Scientist: This site sets greasy helical side chains, including a tryptophan, beside glutamates and an arginine. A binder has to cover the nonpolar surface while giving those charges partners. The target is a GST N-terminal domain-containing protein from Bacillales, and the binder is a nanobody.

The target sequence is: MERSFYYPVSWSEAHRYKSVLDEEGLPYEVLSPLDLPVLGEGQVAIVFPSIPLRSYVWVRTLFASDGIGYPDPFAREIWLKK

The starting nanobody is: EVQLVESGGGVVQPGGSLRLSCAASGFTSSIRIMYWYRQAAGIERELIASIIPDGSARYVDSVKGRFTISRDNSENTMYLQMNSLRAEDTGLYYCAALVRLPGSSYPSIERYWGQGTLVTVSS

This is the structural model for those sequences.
Amino acid sequence: MERSFYYPVSWSEAHRYKSVLDEEGLPYEVLSPLDLPVLGEGQVAIVFPSIPLRSYVWVRTLFASDGIGYPDPFAREIWLKK
Amino acid sequence: EVQLVESGGGVVQPGGSLRLSCAASGFTSSIRIMYWYRQAAGIERELIASIIPDGSARYVDSVKGRFTISRDNSENTMYLQMNSLRAEDTGLYYCAALVRLPGSSYPSIERYWGQGTLVTVSS
């Protein structure tokens, strides 16, 4: 799966976000600090591919923020599907 | 805490229409996403539609083109317009709200449920 943007969440809260995303049929994967070293202890990243703008608006509403460009928040921008 | 109250359920003939309402009260400013679910006898509750504050909506395939979810932000009320109803649409319809709980770094989310309103489609 292509990786466009991500949200760091606490490990203990990740299951709540996953449950909501699964119900909506949205694609994602979960990365640990082993895969994404910018994450802190006790964090995972919920990572999204490029998705249509309408889906991105729904996702950022869920997380209450824009995502962080994968893999480096200073070097990457979020890509969305046409 | 958020409280949700559904209304508008009833008995209709196949091909008929119903409009369900879900009135939200309490800490409504913390609602992120609102949903309609339904549950037929002997089946697990299934998501059928969701809506966010800007009015953008998502639907499962079985109701696309027949059901329309909408919201009135000023009234904290969500609606489900159900058209072309079929026998398989019979069930208990639940409103749900995804609420953001306050947190410092990683906000918690929680889903609140209404009691349900019964829809029966029968001749």
């Amino acid at each position: 799966m292509e990786r466009s943007f991500y949200y760091p969440v606490s490990w203990s809260e990740a299951h709540r976000y996953k449950s909501v995303l699964d119900e909506e049929g949205l694609p994602y994967e979960v990365l640990s600090p082993l895969d994404l070293p910018v994450l802190g202890e006790g964090q995972v990243a919920i990572v999204f591919p490029s998705i249509p703008l309408r889906s991105y608006v729904w996702v950022r509403t869920l997380f209450a923020s824009d995502g962080i460009g994968y893999p480096d928040p200073f070097a990457r921008e979020i890509w969305l599907k046409k | 805490e958020v409280q949700l109250v559904e209304s508008g359920g009833g008995v209709v003939q196949p091909g008929g229409s119903l409009r369900l309402s879900c009135a939200a009260s309490g800490f409504t400013s913390s609602i992120r996403i609102m949903y309609w679910y339904r549950q037929a006898a002997g089946i697990e509750r299934e998501l059928i539609a969701s809506i966010i504050p800007d009015g953008s909506a998502r639907y499962v395939d079985s109701v696309k083109g027949r059901f329309t979810i909408s919201r009135d932000n000023s009234e904290n009320t969500m609606y489900l317009q159900m058209n072309s109803l079929r026998a398989e649409d019979t069930g208990l319809y639940y409103c749900a709200a995804l609420v953001r709980l306050p947190g410092s770094s990683y906000p918690s989310i929680e889903r609140y449920w209404g009691q349900g309103t019964l829809v029966t489609v029968s001749s």

Numbering runs sequentially along each chain, with no antibody scheme. How do the two meet?

Colleague: All the structures and binding effects here are computed predictions, not measurements. The binder's Ile33 and Ile52 rest against the target helix carrying Trp58, Thr61 and Leu62. The binder's Ser50 and Arg58 pair with target Glu24, and its Tyr37 and Arg111 with target Glu23. CDR3 also reaches target Arg16 and Tyr17. This is our baseline until a design improves on it.

Scientist: Tell me whether I52T+S108Y leaves the nanobody binding better or worse than the baseline.

Colleague: Worse, by prediction. In CDR2, Ile52 lies against target Val57, Trp58 and Thr61, while Ser108 in CDR3 grazes target Glu13. The variant has no reliable pose, so its contacts are unknown. Threonine may cover that patch less well, but either edit could be responsible.

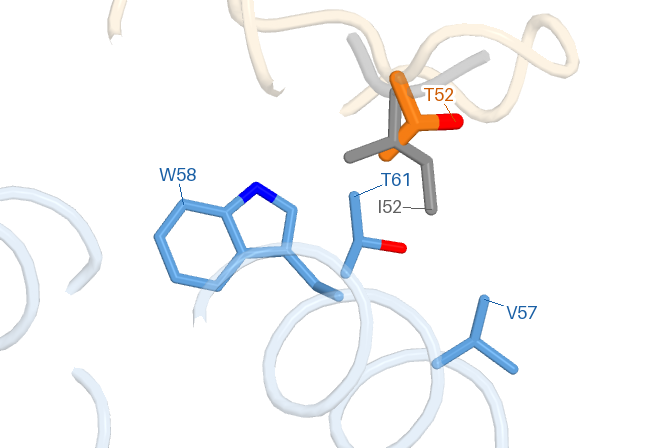
I52T is shown by target Val57, Trp58 and Thr61, with the old side chain gray, the new one orange and target residues blue. These views use one predicted model apiece and draw its polar contacts as dashes; some don't hold up in repeat predictions, and the text doesn't count them.

Scientist: How would R32W+S50Y change engagement with the target?

Colleague: It is predicted to weaken it. Arg32 in CDR1 only brushes target Thr61 and Ala64, whereas Ser50 in CDR2 hydrogen-bonds to target Glu24. Neither new ring can be placed with confidence. Tyrosine might be too bulky for the serine's space.

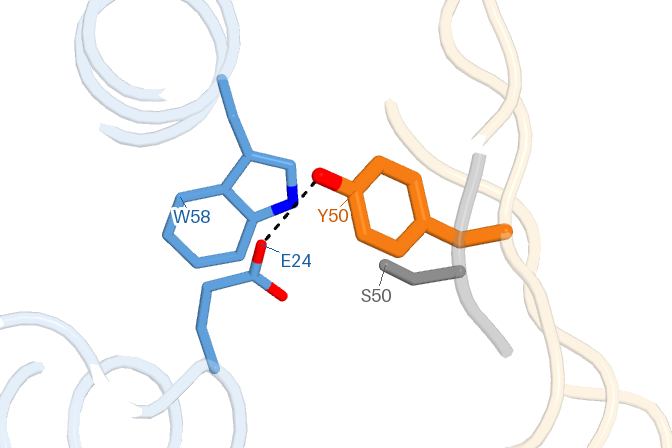
S50Y is shown beside target Glu24 and Trp58.

Scientist: Is the nanobody a worse binder after I33Y+R100S?

Colleague: Yes, it is expected to bind worse. Ile33 in CDR1 contacts target Trp58 and Leu62, and Arg100 in CDR3 leans on target Ala64. With the new pose uncertain, I can't separate enlarging one side chain from shortening and neutralizing the other.

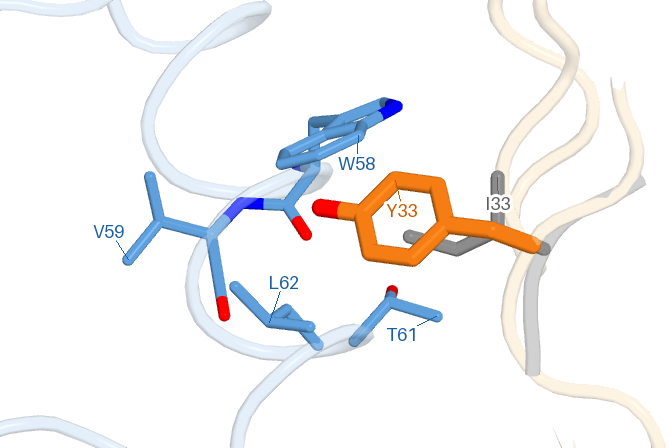
I33Y is laid onto the baseline pose near target Trp58, Val59, Thr61 and Leu62.

Scientist: Does S108R+R111Y leave binding better or worse?

Colleague: Worse, the predictions say. The binder's Ser108 hardly meets target Glu13, but Arg111 in CDR3 forms a salt bridge with target Glu23. The new contacts are unresolved. Tyrosine cannot supply that positive charge, which is a plausible cost.

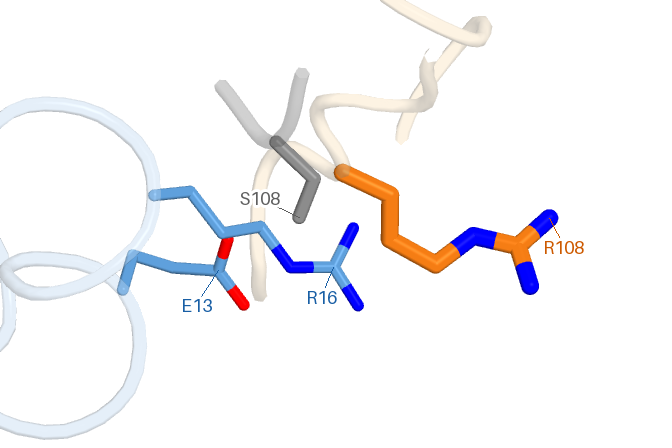
S108R is overlaid on the baseline pose by target Glu13 and Arg16.

Scientist: What does I109N do to engagement?

Colleague: It weakens the modelled engagement. Ile109 in CDR3 nestles against target Arg16 and Tyr17, and its backbone hydrogen-bonds to that arginine. No dependable pose emerges for asparagine. It has the same backbone groups, so I infer that the nonpolar side chain matters.

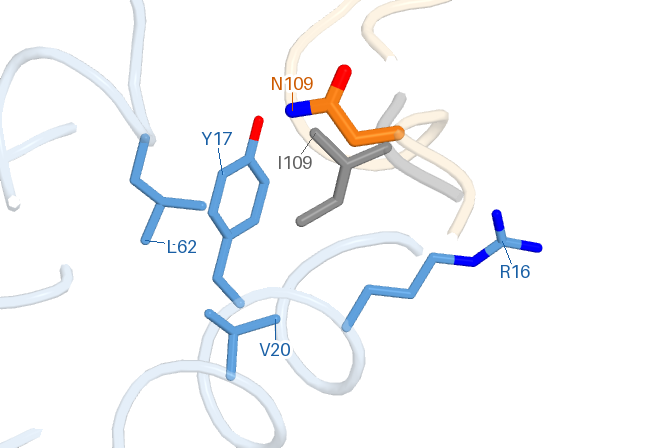
I109N is laid onto the baseline pose among target Arg16, Tyr17, Val20 and Leu62.

Scientist: Is binding worse after S108K+I109L?

Colleague: Yes, predicted binding is worse, and the pose is uncertain. Lysine adds charge where serine skims target Glu13. Leucine stays greasy but branches differently, so it may fit target Arg16 and Tyr17 less well, though the lysine could equally be at fault.

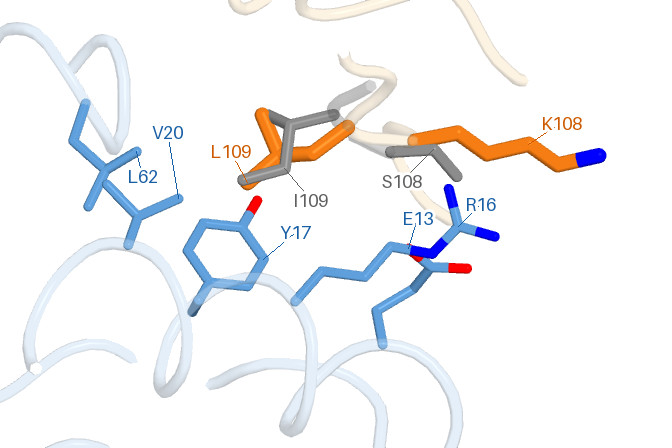
S108K+I109L is shown with target Glu13, Arg16, Tyr17 and Val20.

Scientist: Tell me whether I52H+Y106H binds better or worse than the baseline.

Colleague: Worse, as computed. The binder's Ile52 covers the patch around target Trp58, and Tyr106 in CDR3 lies over target Val9, Ser10 and Gln43. The histidines can't be located reliably, and their greater polarity may suit one or both surfaces poorly.

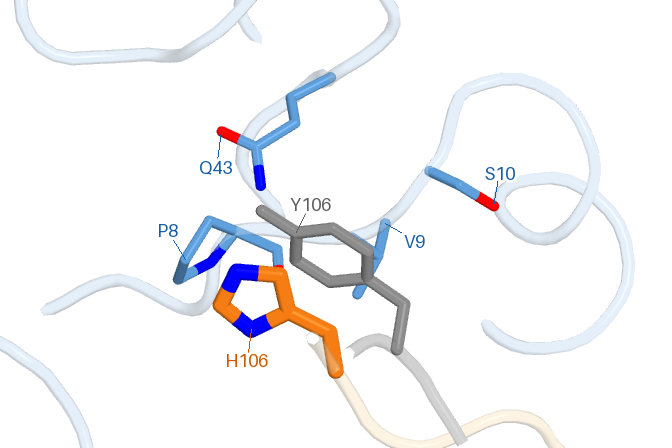
Y106H is shown near target Pro8, Val9, Ser10 and Gln43.

Scientist: How would R32L+R58K change engagement?

Colleague: It strengthens predicted engagement, so both edits enter the baseline. Leu32, like the arginine, only brushes the target, now at Thr61 and Leu62. In CDR2, Lys58 keeps the salt bridge to target Glu24 and the contact with target Trp58. It gives up packing against target Leu26 and hydrogen bonds to the target's Ser55 and Glu24 backbone. The binder's Ser50 also loses its bond to target Glu24, and its Ile52 loses target Val57. These are mostly losses, so the contacts don't explain the gain.

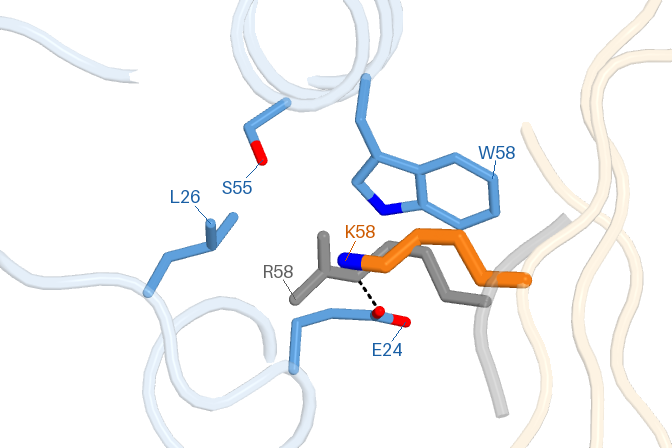
R58K is shown with target Glu24, Leu26, Ser55 and Trp58.

Scientist: Is it a worse binder after E110K+R111H?

Colleague: Yes, far worse in the predictions. In CDR3, Glu110 makes a salt bridge with target Arg16, as Arg111 does with target Glu23. The new arrangement is uncertain, but lysine reverses one charge and histidine is mostly neutral, so both pairings are probably lost.

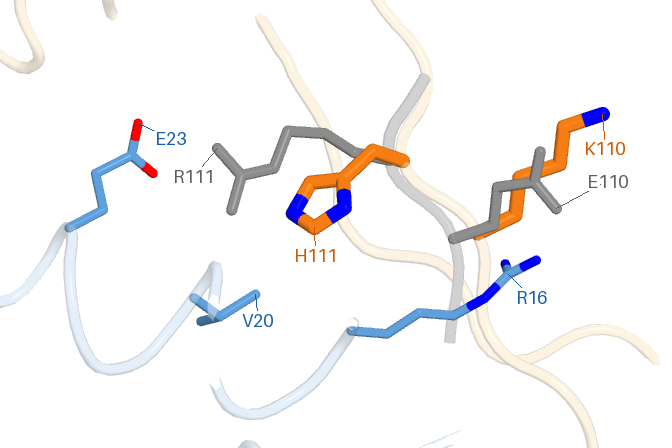
E110K+R111H is overlaid on the baseline pose near target Arg16, Val20 and Glu23.

Scientist: Tell me whether D54F+S56W leaves the nanobody binding the target better or worse than the baseline.

Colleague: Neither; predicted binding looks about equal, and the baseline stays. In CDR2, Phe54 grazes target Val57 just as aspartate does. Ser56 scarcely reaches target Trp58, whereas Trp56 rests on target Arg54 and Val57. The binder's Tyr106 also picks up target Gln43. Extra contact need not bring a benefit.

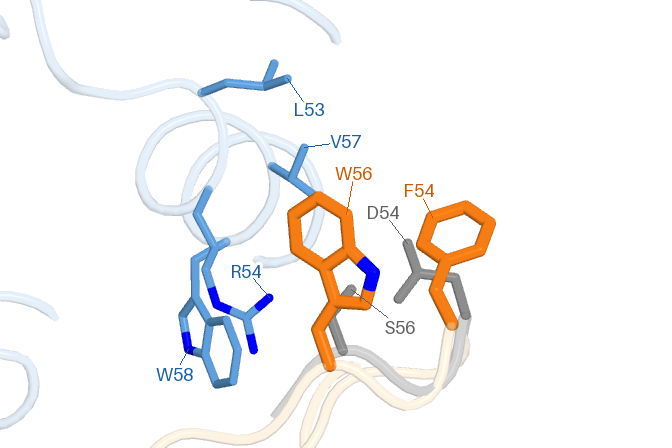
D54F+S56W is shown by target Leu53, Arg54, Val57 and Trp58.

Scientist: How does S50P+L98Y affect engagement?

Colleague: It is predicted to weaken it greatly. In this baseline the binder's Ser50 touches target Trp58, and Leu98 in CDR3 sits against target Val20. The variant gives no trustworthy pose. Proline could distort the backbone, or tyrosine could crowd the leucine's space.

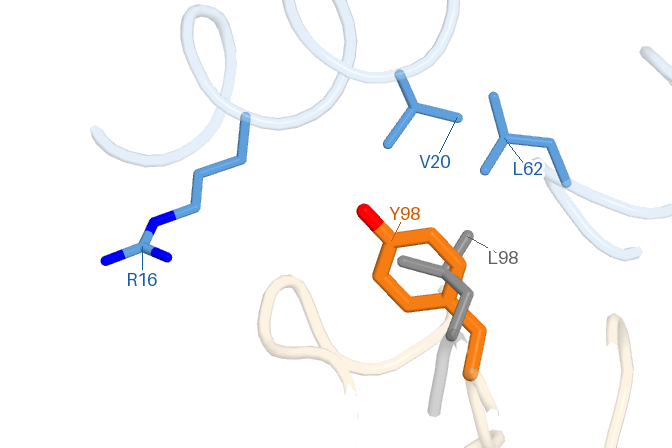
L98Y is shown among target Arg16, Val20 and Leu62.

Scientist: Is Y35Q+I52S worse than the baseline?

Colleague: Yes, it is expected to bind far worse. Tyr35 in CDR1 lightly touches target Val20 and Glu24, while the binder's Ile52 covers target Trp58 and Thr61. The new contacts are unknown. Threonine, histidine and serine at binder position 52 all appear in poorer designs, suggesting a need for nonpolar bulk, although each comes with another edit.

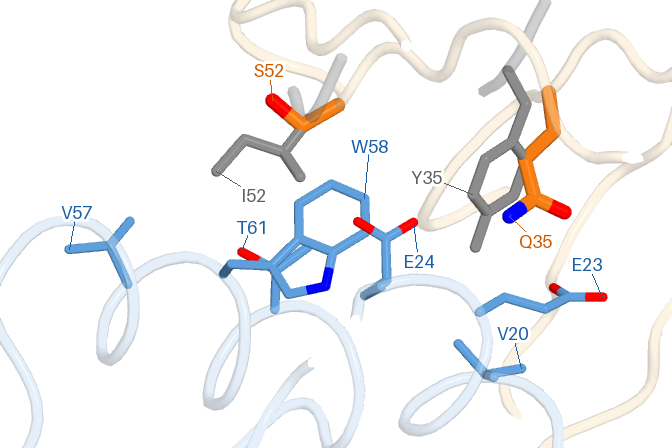
Y35Q+I52S is shown with target Val20, Glu24, Trp58 and Thr61.

Scientist: Tell me whether S50N leaves binding better or worse.

Colleague: Better, by prediction, and it joins the baseline. The binder's Ser50 rests against target Trp58, whereas Asn50 hydrogen-bonds to target Glu24. The binder's Lys58 loses its contact with that tryptophan. The slightly longer amide probably reaches the carboxylate more easily, without tyrosine's bulk or proline's constraint.

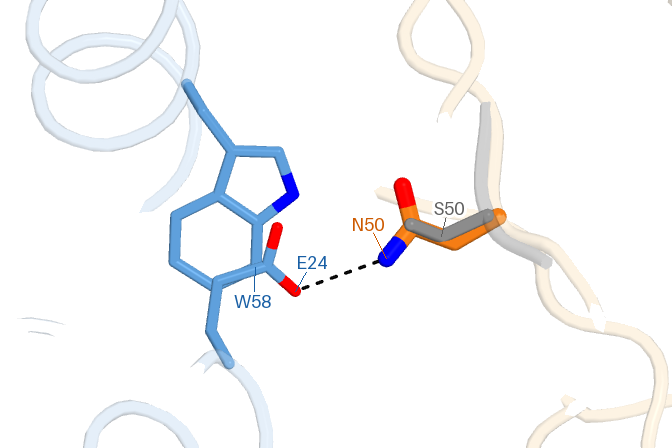
S50N is shown beside target Glu24 and Trp58.

Scientist: How would L32I+I33Y change engagement?

Colleague: It strengthens the computed engagement, and both edits are kept. In CDR1, Ile32 settles onto target Thr61 and Leu62, which leucine only skims. Tyr33 retains target Trp58 and Leu62, adds target Val20, Glu24 and Thr61, and hydrogen-bonds to the tryptophan's backbone. The binder's Asn50 and Lys58 gain contact with that tryptophan, and its Arg100 gains a bond to the backbone of target Thr61.

A broad ring with a polar tip seems suited to spanning these helices. Yet I33Y also appears in the poorer design with R100S, so its partner edit or the surrounding sequence probably matters, and neither edit here earns sole credit.

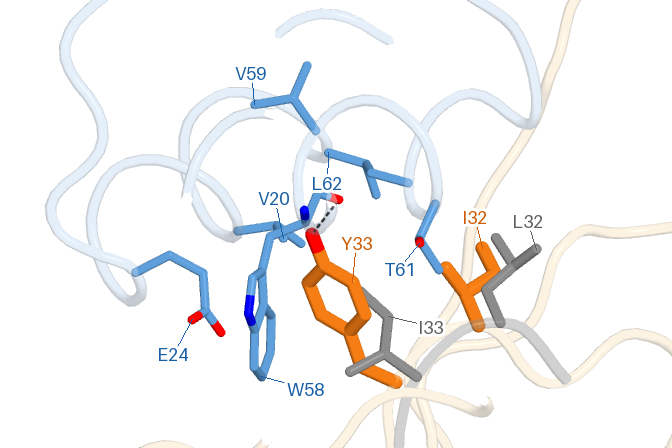
L32I+I33Y is shown with target Val20, Glu24, Trp58, Thr61 and Leu62.

Scientist: Is the nanobody a worse binder after R100H+R111N?

Colleague: Yes, predicted binding is far worse. In CDR3, Arg100 hydrogen-bonds to the backbone of target Thr61 and Leu62 and leans on target Ala64, while Arg111 pairs with target Glu23. Neither replacement can be placed reliably, but both are shorter and largely uncharged, so they probably can't maintain those links.

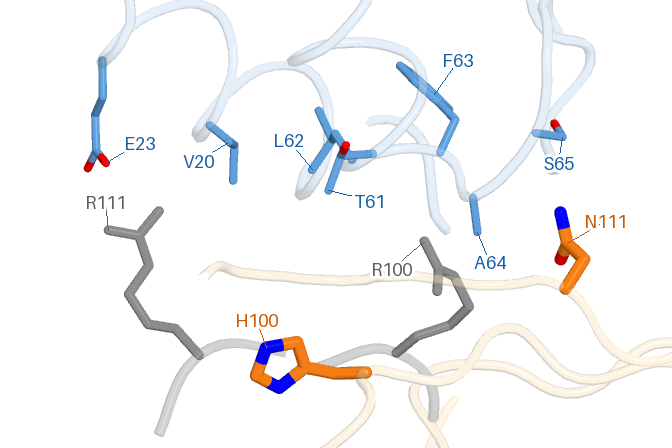
R100H+R111N is shown near target Glu23, Thr61, Leu62 and Ala64.

Scientist: Does A57M+P107K leave binding better or worse?

Colleague: Far worse, as modelled. In CDR2, Ala57 grazes target Trp58, and Met57 grazes target Arg54 instead. In CDR3, Lys107 keeps proline's backbone bond to target Tyr17 and adds packing there. The binder's Tyr33 gains a bond to the backbone of target Leu62, and its Lys58 gains packing against target Glu24. However, binder Ile32 loses target Leu62, and binder Tyr33 loses target Val20 and Glu24. Those losses, or a looser loop without proline, might contribute, but the contacts don't clearly explain so large a drop.

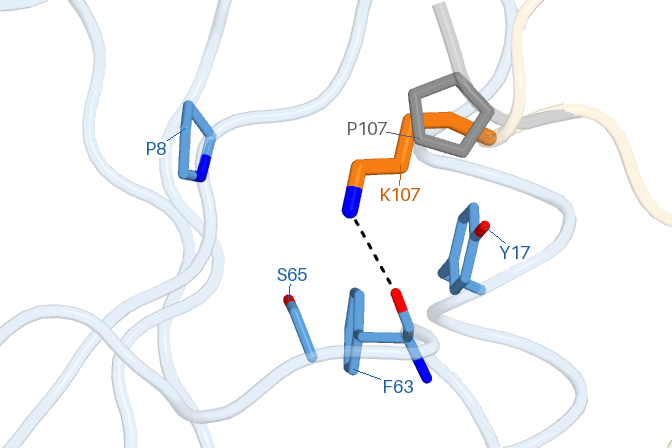
P107K is shown by target Pro8, Tyr17, Phe63 and Ser65.

Scientist: Which design comes out best overall?

Colleague: The one carrying R32I+I33Y+S50N+R58K, with position 32 arriving by way of leucine. It is predicted to bind far better than the start, and its interface is modelled with confidence.

Its sequence is: EVQLVESGGGVVQPGGSLRLSCAASGFTSSIIYMYWYRQAAGIERELIANIIPDGSAKYVDSVKGRFTISRDNSENTMYLQMNSLRAEDTGLYYCAALVRLPGSSYPSIERYWGQGTLVTVSS

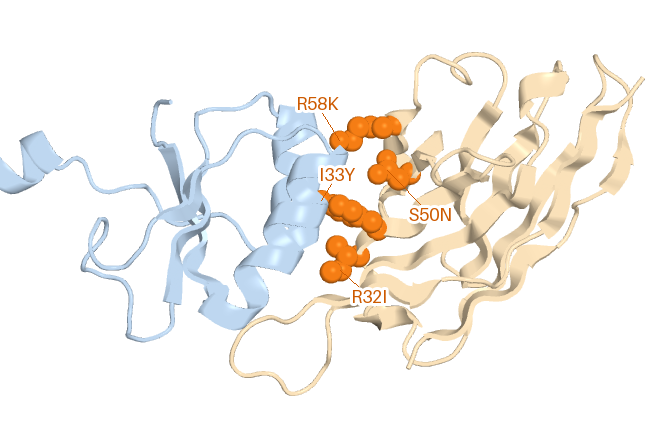
The whole final complex is shown with the target pale blue, the binder pale orange and side chains that differ from the start as orange spheres.

Scientist: So what does this target want from a binder?

Colleague: The predictions favor nonpolar cover over target Trp58, Thr61 and Leu62, supplied by binder Ile32, Tyr33 and Ile52. Beside target Glu24, they favor a compact hydrogen-bond donor, the binder's Asn50, and a positive charge, its Lys58. Target Glu23 is met by the binder's Arg111 and by framework Tyr37 and Leu47, though those two are untested.

In CDR3, the predictions favor keeping Leu98 against target Val20, Ile109 against target Arg16 and Tyr17, and the long Arg100 reaching the target backbone, along with the binder's Tyr106, Pro107 and Glu110. Its small Ser108 ends up hydrogen-bonded to target Glu13, and every design enlarging it fares worse.

The predictions argue against polar replacements at binder positions 52 and 109, tyrosine or proline at 50, and removing the arginines at 100 and 111. Only S50N and I109N are tested alone, so the other preferences remain inferences from paired edits. Overall, the predictions favor fuller cover of the greasy patch while each neighboring charge keeps its partner.